# Reading side-chain swaps in a nanobody against a VOC domain protein

The target is a VOC domain-containing protein from Lentisphaerota.

Target sequence: MENSLFGVVIQVSNLDLCRAFYRDVLGLGAPVMDSSFWVEFRLDSQSSLFLEKSEVLDTSRNGGRISWIYKTDDPDSLMDILASYGYVPKKIPTDQVGFTVYRLHDPEGNPFFIAPKEETDNE

Starting nanobody, numbered sequentially along the chain: DVQLVESGGGLVQAGGSLGLSCAASGTLASSYPMGWYRQAPGKQREMVATSFNIGLGLYADSAKGRFTISRDNAKNTVYLQMNSLKPEDTAVYYCNYYNYDEDSGISDYWGQGTQVTVSS

Backbone model:
């Protein structure tokens, strides 16, 4: 019997721009829930990334202290796409964290990381 | 500090075309989204198209295939070419500059808006 992390909710003020970023630039694909205030992107069978529209103009949304890691099969191709839209990844020194990971932010400054998929994740 | 000046709005017949431009001035980041949003009466403001870099754009579904965003970085100007206009495209169109910088935070600037009216 285990509890698990279901997902991450990211508050955004410009939902249209952020939806387009996560769907098309990060490549999460069509959301499984999509409304004027709530968007859900399924990440795997157990978890989702959510966008929540905030009506508050916001120093509270200028890049929170909590982030998430997106594991992908082809990080180099994804990072090339992100860079072409102006979202240049910053590599985190491997000797500090023990694995390869790159930091980025979405259009509103919310942080996320990209890492290569390890073989054990699907096997 | 960023200032945005839109131009090009007006009245056009359905099926016609109209071009909008937006010139940015002031302290501009080296890479930043600029784009077009619109607000029809009684509706919320919505994204139409956003240009993040040279020639690359993202579009709302309602704009795909009809509108083209482009950018002249030497003039810090973004353009929206609108073709095959429909009455439902009638709105005030706003230019937006949006940038996040880790040290200085969010810069989010809007122009005054330009009216686009599409008559049947």
């Amino acid at each position: 019997m285990e509890n698990s992390l279901f997902g991450v909710v990211i508050q955004v003020s410009n939902l249209d721009l952020c939806r387009a970023f996560y769907r098309d630039v990060l490549g999460l694909g069509a959301p499984v829930m999509d409304s004027s205030f709530w968007v859900e992107f399924r990440l795997d069978s157990q978890s989702s990334l959510f966008l929540e529209k905030s009506e508050v103009l916001d120093t509270s949304r200028n890049g929170g202290r909590i982030s998430w890691i997106y594991k992908t099969d082809d990080p180099d191709s994804l990072m090339d796409i992100l860079a072409s839209y102006g979202y240049v990844p910053k590599k985190i020194p491997t000797d500090q964290v023990g694995f390869t990971v790159y930091r980025l932010h979405d259009p509103e400054g919310n942080p996320f990381f990209i890492a290569p998929k390890e073989e054990t994740d699907n096997e | 500090d960023v200032q945005l000046v839109e131009s090009g709005g007006g009245l056009v017949q359905a099926g016609g075309s109209l071009g909008l431009s937006c010139a940015a001035s002031g302290t501009l980041a080296s890479s930043y989204p600029m784009g077009w949003y619109r607000q029809a009466p009684g509706k919320q403001r919505e994204m139409v198209a956003t240009s993040f870099n040279i020639g690359l754009g993202l579009y709302a579904d309602s704009a795909k295939g009809r509108f083209t965003i482009s950018r002249d970085n030497a003039k810090n100007t973004v353009y929206l070419q609108m073709n095959s206009l429909k009455p439902e495209d009638t709105a005030v169109y706003y230019c937006n500059y949006y940038n996040y910088d880790e040290d200085s935070g969010i810069s989010d600037y809007w122009g005054q808006g330009t009216q686009v009216t599409v008559s049947s």

Every structure and every change in binding described here is a computed prediction for that variant, with nothing measured.

## 1. p.Asn53Ser and p.Gly57Arg

What happens when the binder's CDR2 takes a shorter polar residue at 53 and a long, charged one at 57?

Prediction: The pair is expected to be severely damaging, leaving no reliable binding pose. In the starting design, our first baseline, Asn53 hydrogen-bonds to the backbone of target Ser84, and Gly57 grazes target Tyr85. A lost bond or crowding by arginine could be responsible, but the swaps cannot be separated.

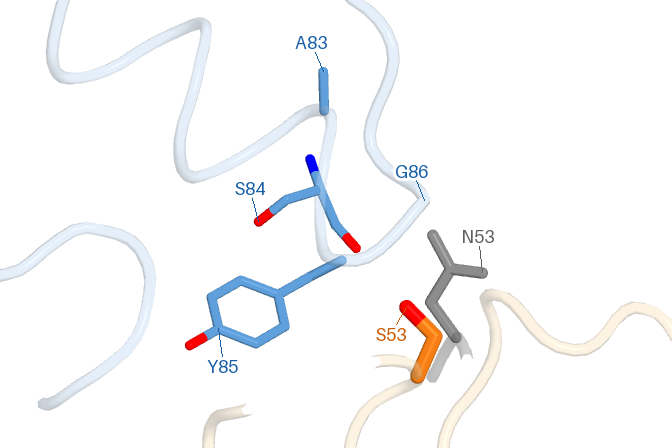
The p.Asn53Ser swap near target Ser84 and Tyr85, with the old side chain gray, the new one orange and target residues blue. Only one of the repeated predictions is pictured each time, with dashes for its possible hydrogen bonds; the text goes by what most predictions agree on, which may be fewer bonds.

## 2. p.Tyr98His

Can a smaller ring stand in for this CDR3 tyrosine?

Prediction: Histidine is modelled as tolerated, with binding about unchanged, so the baseline keeps tyrosine. Tyr98 rests against target Pro107 and Glu108, whereas His98 meets target Leu17 and hydrogen-bonds to the Pro107 backbone. Binder Asn53 loses its hold on target Ser84 and Tyr85, while binder Ile54 picks up Ser84. The gains and losses seem to cancel.

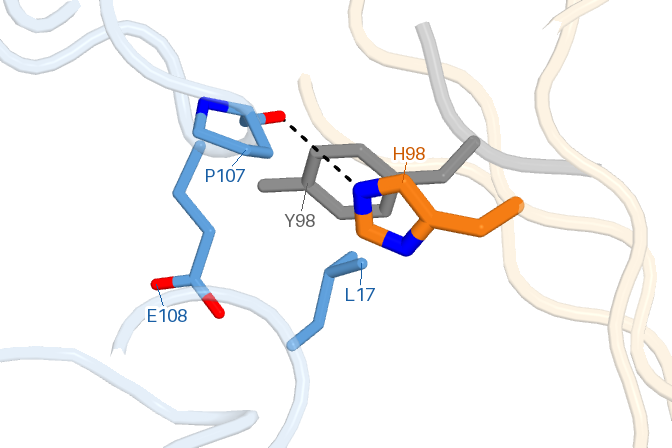
The p.Tyr98His swap beside target Leu17, Pro107 and Glu108.

## 3. p.Tyr100Asn

How does a small amide fare in place of the ring at CDR3 position 100?

Prediction: On this baseline it is predicted to be highly damaging. Tyr100 hydrogen-bonds to the backbone of target Asn62 and lies against Asn62, His105, Glu108 and Gly109. The variant cannot be placed with confidence, suggesting that the interface, as it stands, depends on that broad contact.

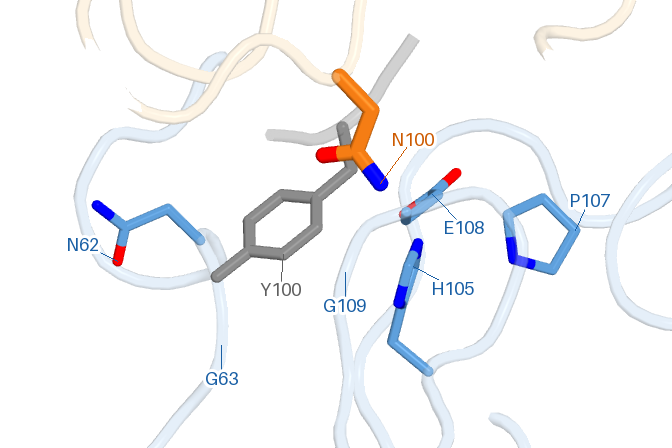
The p.Tyr100Asn swap, overlaid on the baseline pose near target Asn62, His105 and Glu108.

## 4. p.Tyr100Arg

What about arginine at the same position, given the nearby target Glu108?

Prediction: This too is computed to be severely damaging, and no dependable pose emerges. Opposite charges can pair, but only with suitable geometry. A flexible arginine apparently does not replace what tyrosine supplies here.

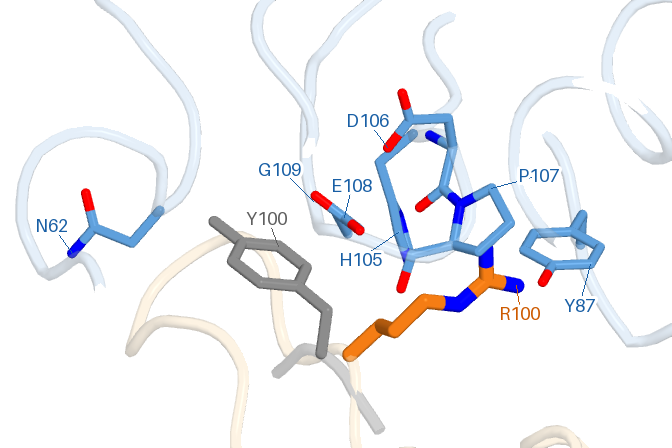
The p.Tyr100Arg swap, overlaid on the baseline pose near target Asn62, Asp106 and Glu108.

## 5. p.Leu58Lys and p.Ile106Val

What follows from adding a charge to CDR2 while trimming a CDR3 side chain?

Prediction: A strongly damaging effect is expected, with the binder's placement uncertain. Leu58 nestles against target Ala20, Val25 and Tyr85, and Ile106 touches target Glu108. Burying lysine's charge on that largely nonpolar patch is a plausible cost, though valine may share the blame.

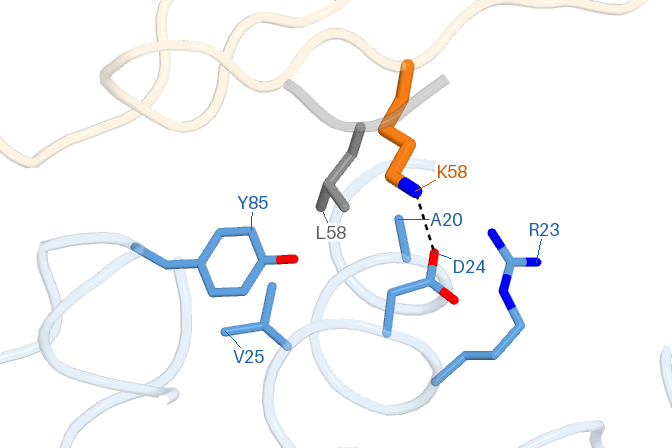
The p.Leu58Lys swap facing target Ala20, Val25 and Tyr85.

## 6. p.Phe52Ser

Does it matter if a CDR2 aromatic ring gives way to a small hydroxyl side chain?

Prediction: The swap is predicted to be damaging. Phe52 spans target Leu17, Tyr85 and Tyr87, and the variant finds no convincing pose. Serine is probably too small and polar to cover that surface.

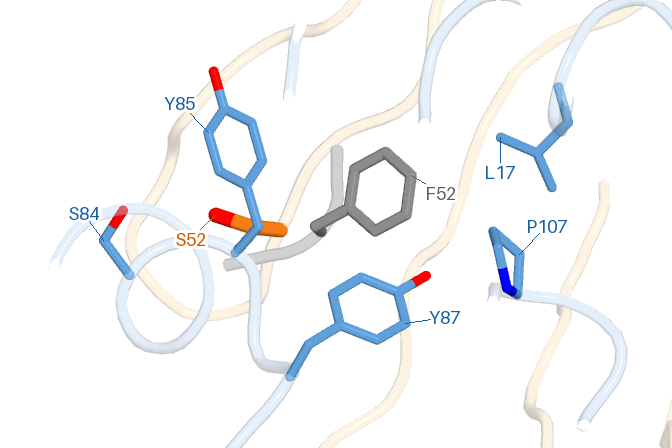
The p.Phe52Ser swap, overlaid on the baseline pose near target Leu17, Tyr85 and Tyr87.

## 7. p.Ser31Asn and p.Leu56Gly

What if CDR1 gains an amide while CDR2 gives up a side chain?

Prediction: Together the swaps are modelled as advantageous, and both enter the baseline. Ser31 brushes target Gly86, and Asn31 brushes Tyr85 as well. Gly56 only skims target Ser84 and Tyr85, where leucine sits snugly.

Elsewhere, the backbone of binder Tyr59 gains a hydrogen bond to target Arg23, while binder Phe52 leaves target Leu17 and binder Asn53 releases target Ser84. Glycine may let CDR2 resettle, but neither swap is tested alone.

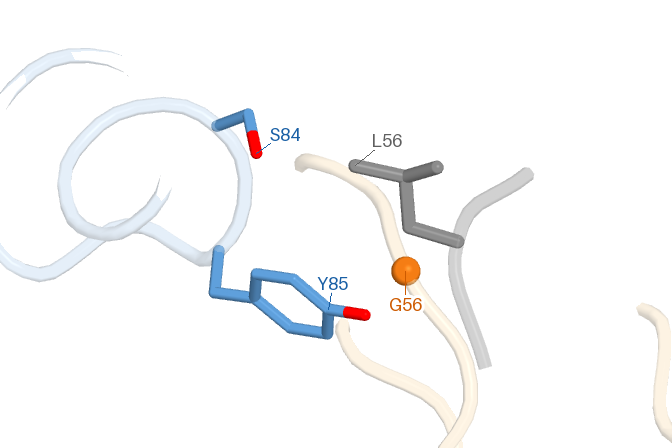
The p.Leu56Gly swap next to target Ser84 and Tyr85.

## 8. p.Asn96Ser

How much does shortening a residue at the base of CDR3 change?

Prediction: The computed effect is severely damaging, with no trustworthy pose. Asn96 makes only glancing contact with target Asn14, so its contacts do not explain the size of the loss. It may help shape the loop.

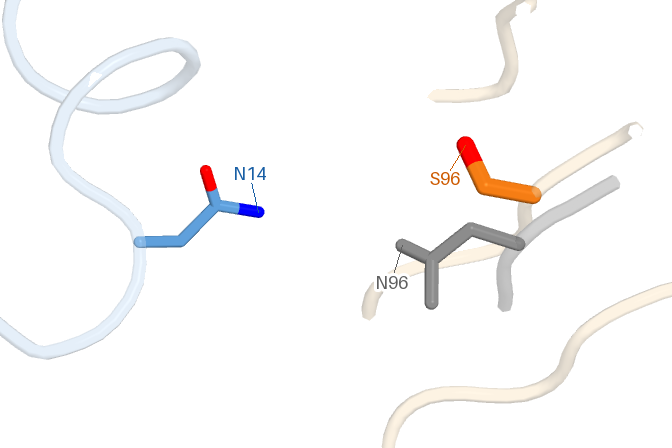
The p.Asn96Ser swap near target Asn14.

## 9. p.Asn53Thr and p.Asn99Tyr

What comes of replacing two asparagines, one in CDR2 and one in CDR3?

Prediction: This variant is expected to be damaging. Neither position holds a consistent target contact before or after. However, binder Tyr59 loses its backbone bond to target Arg23, and binder Asp103 gains one to target Arg61, which suggests an indirect effect through loop positioning.

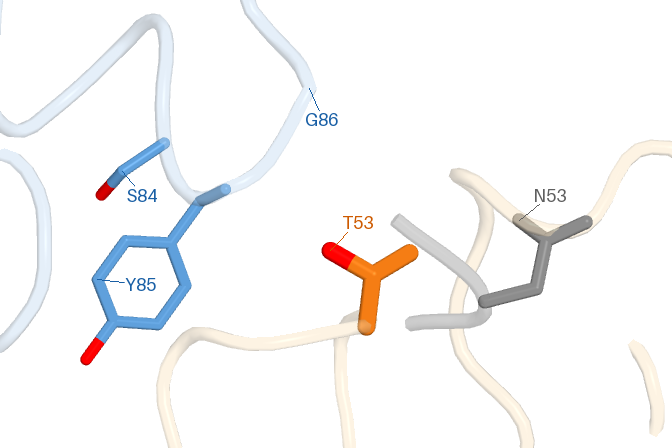
The p.Asn53Thr swap near target Ser84, Tyr85 and Gly86.

## 10. p.Tyr100Ile and p.Glu102Ile

How does CDR3 respond to two branched, nonpolar side chains?

Prediction: They are predicted to be highly damaging, and the pose becomes unreliable. In the current baseline, Tyr100 hydrogen-bonds to the backbone of target Arg61 and covers Glu108 and Gly109. Binder Glu102 lightly meets target Arg61, Asn62 and His105. Isoleucine side chains cannot hydrogen-bond, so either may suit this polar area poorly.

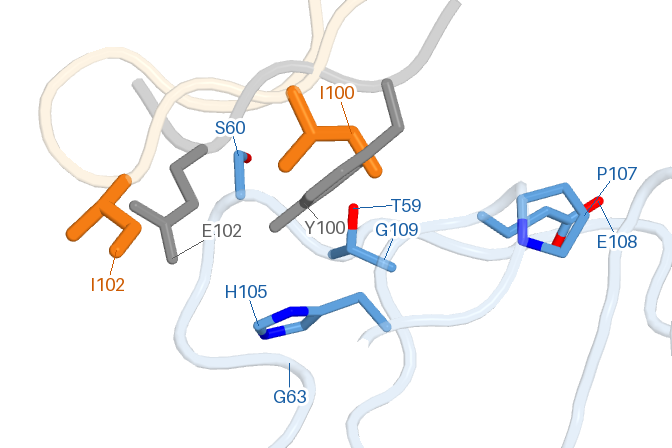
The p.Tyr100Ile and p.Glu102Ile swaps near target His105, Glu108 and Gly109.

## 11. p.Gly57Ser and p.Gly105Ala

What happens when a glycine in CDR2 and another in CDR3 acquire small side chains?

Prediction: The modelled outcome is strongly damaging, without a settled pose. Gly57 just reaches target Tyr85, and Gly105 just reaches target Thr59 and Ser60. Such faint contacts explain little, but either site might need glycine's small size or backbone freedom.

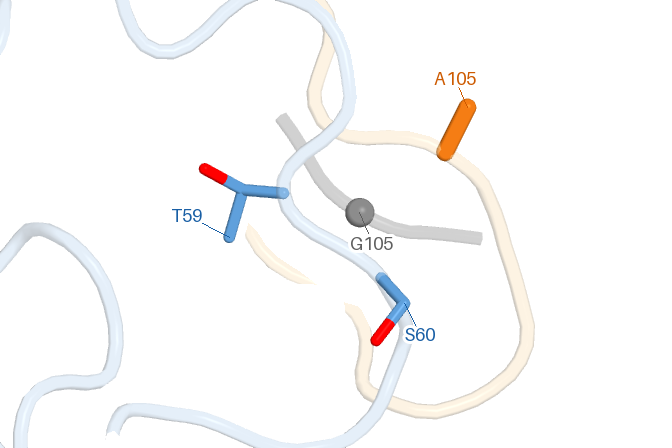
The p.Gly105Ala swap, overlaid on the baseline pose near target Thr59 and Ser60.

## 12. p.Pro33Tyr

What does a large aromatic residue do in place of CDR1's proline?

Prediction: Tyrosine is predicted to be advantageous and joins the baseline. Pro33 contacts only target Leu17. Tyr33 keeps that contact, reaches target Pro107 and hydrogen-bonds to target Tyr87, so both ring and hydroxyl appear useful.

Binder Phe52 shifts from target Tyr85 to Gly86, binder Gly56 forms a backbone-to-backbone bond with target Ser84, and binder Leu58 adds target Phe21. In exchange, binder Thr50 leaves target Leu17, and binder Tyr98 loses a hydrogen bond to target Ser13.

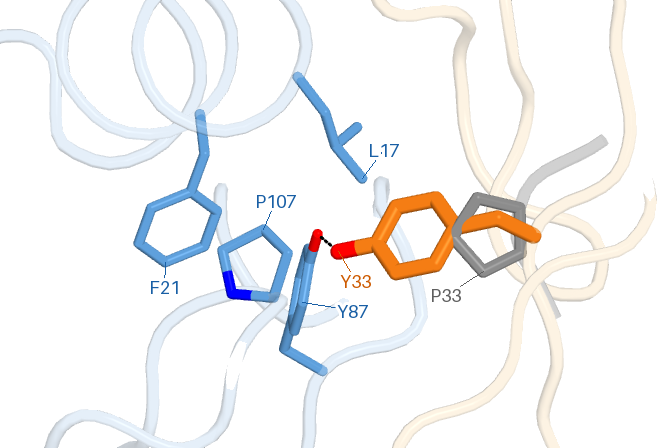
The p.Pro33Tyr swap among target Leu17, Phe21, Tyr87 and Pro107.

## 13. p.Phe52Ile and p.Tyr100Asp

Can an aliphatic residue in CDR2 and an acid in CDR3 replace two rings?

Prediction: The combination is computed to be severely damaging, with no credible placement. Phe52 now lies against target Gly86 and Tyr87, and Tyr100 against target Glu108 and Gly109. Isoleucine lacks the flat ring face, and aspartate may repel Glu108; either could contribute.

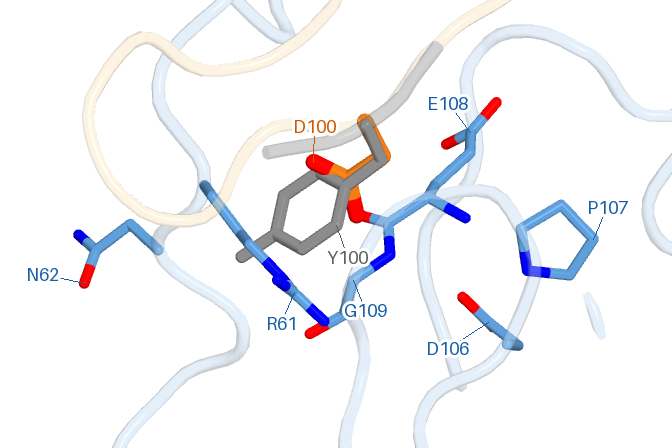
The p.Tyr100Asp swap near target Arg61, Glu108 and Gly109.

## 14. p.Ile54Ala

What results from cutting a CDR2 isoleucine back to a methyl group?

Prediction: An advantageous effect is expected, and Ala54 is carried forward. Neither residue engages the target consistently, and no contacts change elsewhere, so the interface offers no explanation. Perhaps the loop adopts its bound shape more easily.

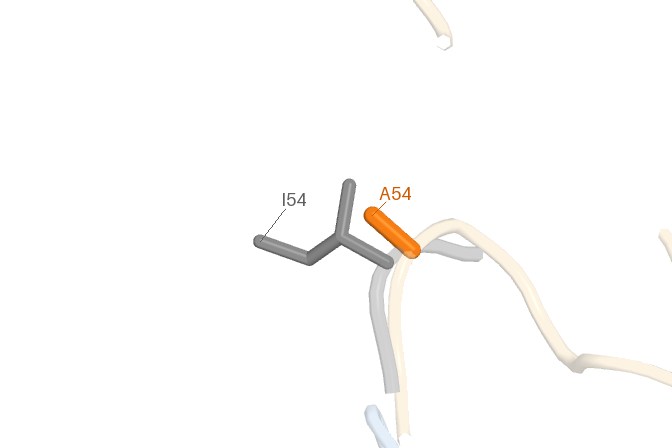
The p.Ile54Ala swap, with no target residue close enough to draw.

## 15. p.Phe52Ser and p.Tyr100Pro

How does this baseline take serine in CDR2 together with proline in CDR3?

Prediction: The pair is modelled as highly damaging, leaving the pose in doubt. It removes the rings that meet target Gly86 and Tyr87 on one side and Glu108 and Gly109 on the other. Serine alone is already unfavorable in variant 6, and proline may add backbone strain.

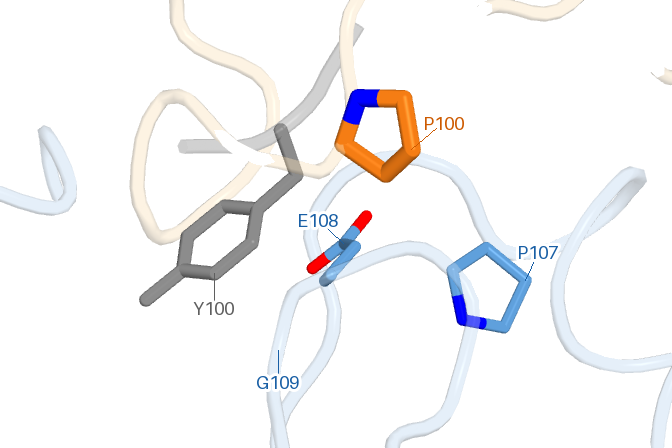
The p.Tyr100Pro swap, overlaid on the baseline pose near target Pro107, Glu108 and Gly109.

## 16. p.Tyr59Asn

This CDR2 residue bonds to the target through its backbone, so what does changing its side chain do?

Prediction: The swap is predicted to be strongly damaging. Asn59 keeps the backbone bond to target Arg23, but neighboring binder Leu58 loses target Phe21. Tyrosine may help position this stretch, although one lost contact hardly accounts for so large an effect.

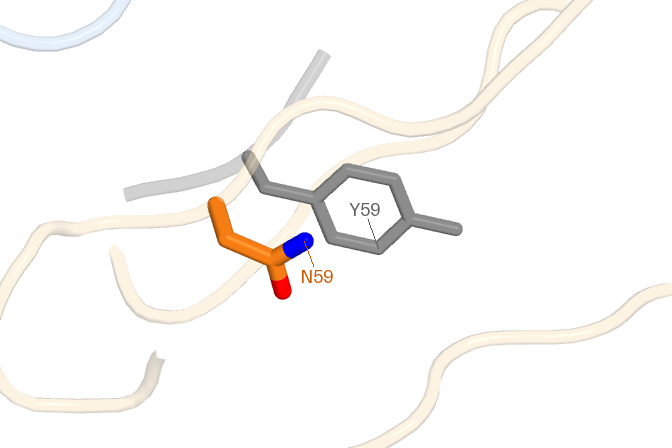
The p.Tyr59Asn swap, with no target residue near enough to be shown.

## 17. p.Gly56Asn and p.Tyr100Asn

What happens with asparagine at both CDR2 position 56 and CDR3 position 100?

Prediction: The pair is computed to be advantageous and becomes the baseline. Asn56 retains glycine's backbone bond with target Ser84, adds another hydrogen bond to it, and fits against Ser84 and Tyr85. Asn100 gives up target Gly109 but stays against Glu108 and hydrogen-bonds to its backbone.

Recall that p.Tyr100Asn alone is predicted to be highly damaging in variant 3. Asn56 or the swaps retained since then may make the ring dispensable, but we cannot tell whether Asn100 itself helps.

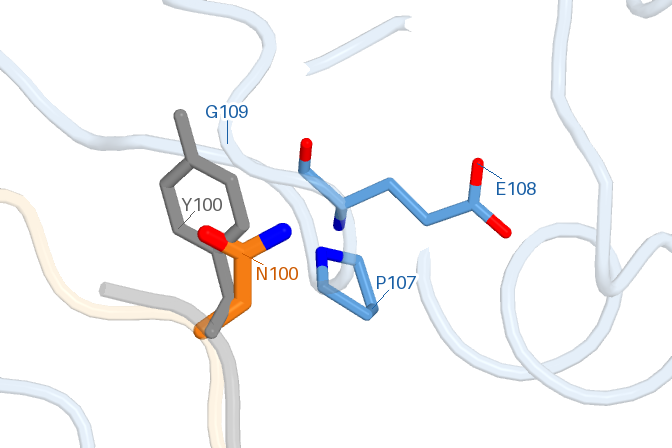
The p.Tyr100Asn swap beside target Pro107, Glu108 and Gly109.

## What does this target want from a binder?

Variant 17 is the best design overall, with a confidently modelled interface and far better predicted binding than the start. It carries p.Ser31Asn, p.Pro33Tyr, p.Ile54Ala, p.Leu56Asn and p.Tyr100Asn.

Final sequence: DVQLVESGGGLVQAGGSLGLSCAASGTLASNYYMGWYRQAPGKQREMVATSFNAGNGLYADSAKGRFTISRDNAKNTVYLQMNSLKPEDTAVYYCNYYNNDEDSGISDYWGQGTQVTVSS

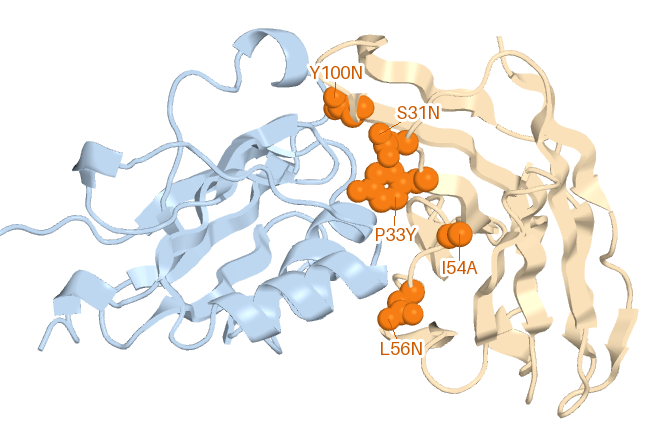
The final complex, with the target pale blue, the binder pale orange and side chains that differ from the start as orange spheres.

The predictions favor an aromatic and nonpolar center: binder Tyr33 on target Leu17, Tyr87 and Pro107, binder Phe52 on target Gly86 and Tyr87, and binder Leu58 on target Ala20, Phe21, Val25 and Tyr85. Around it they favor hydrogen bonds, from binder Asn56, Tyr98 and Asn100 to target Ser84, Pro107 and Glu108, respectively. The binder's framework contributes too: Tyr37 and the Met47 backbone bond to target Asn14 and Asp16, while binder Asp61 and Lys64 form salt bridges with target Arg23 and Asp24, despite like charges nearby.

They also favor keeping binder Tyr59 and Asn96, whose contacts understate their importance, and avoiding serine at 52. Lysine at 58 and replacements for Gly57 or Gly105 look risky, though they appear only in paired swaps. At 100, the predictions favor tyrosine in the earlier designs, and asparagine only alongside the other final swaps.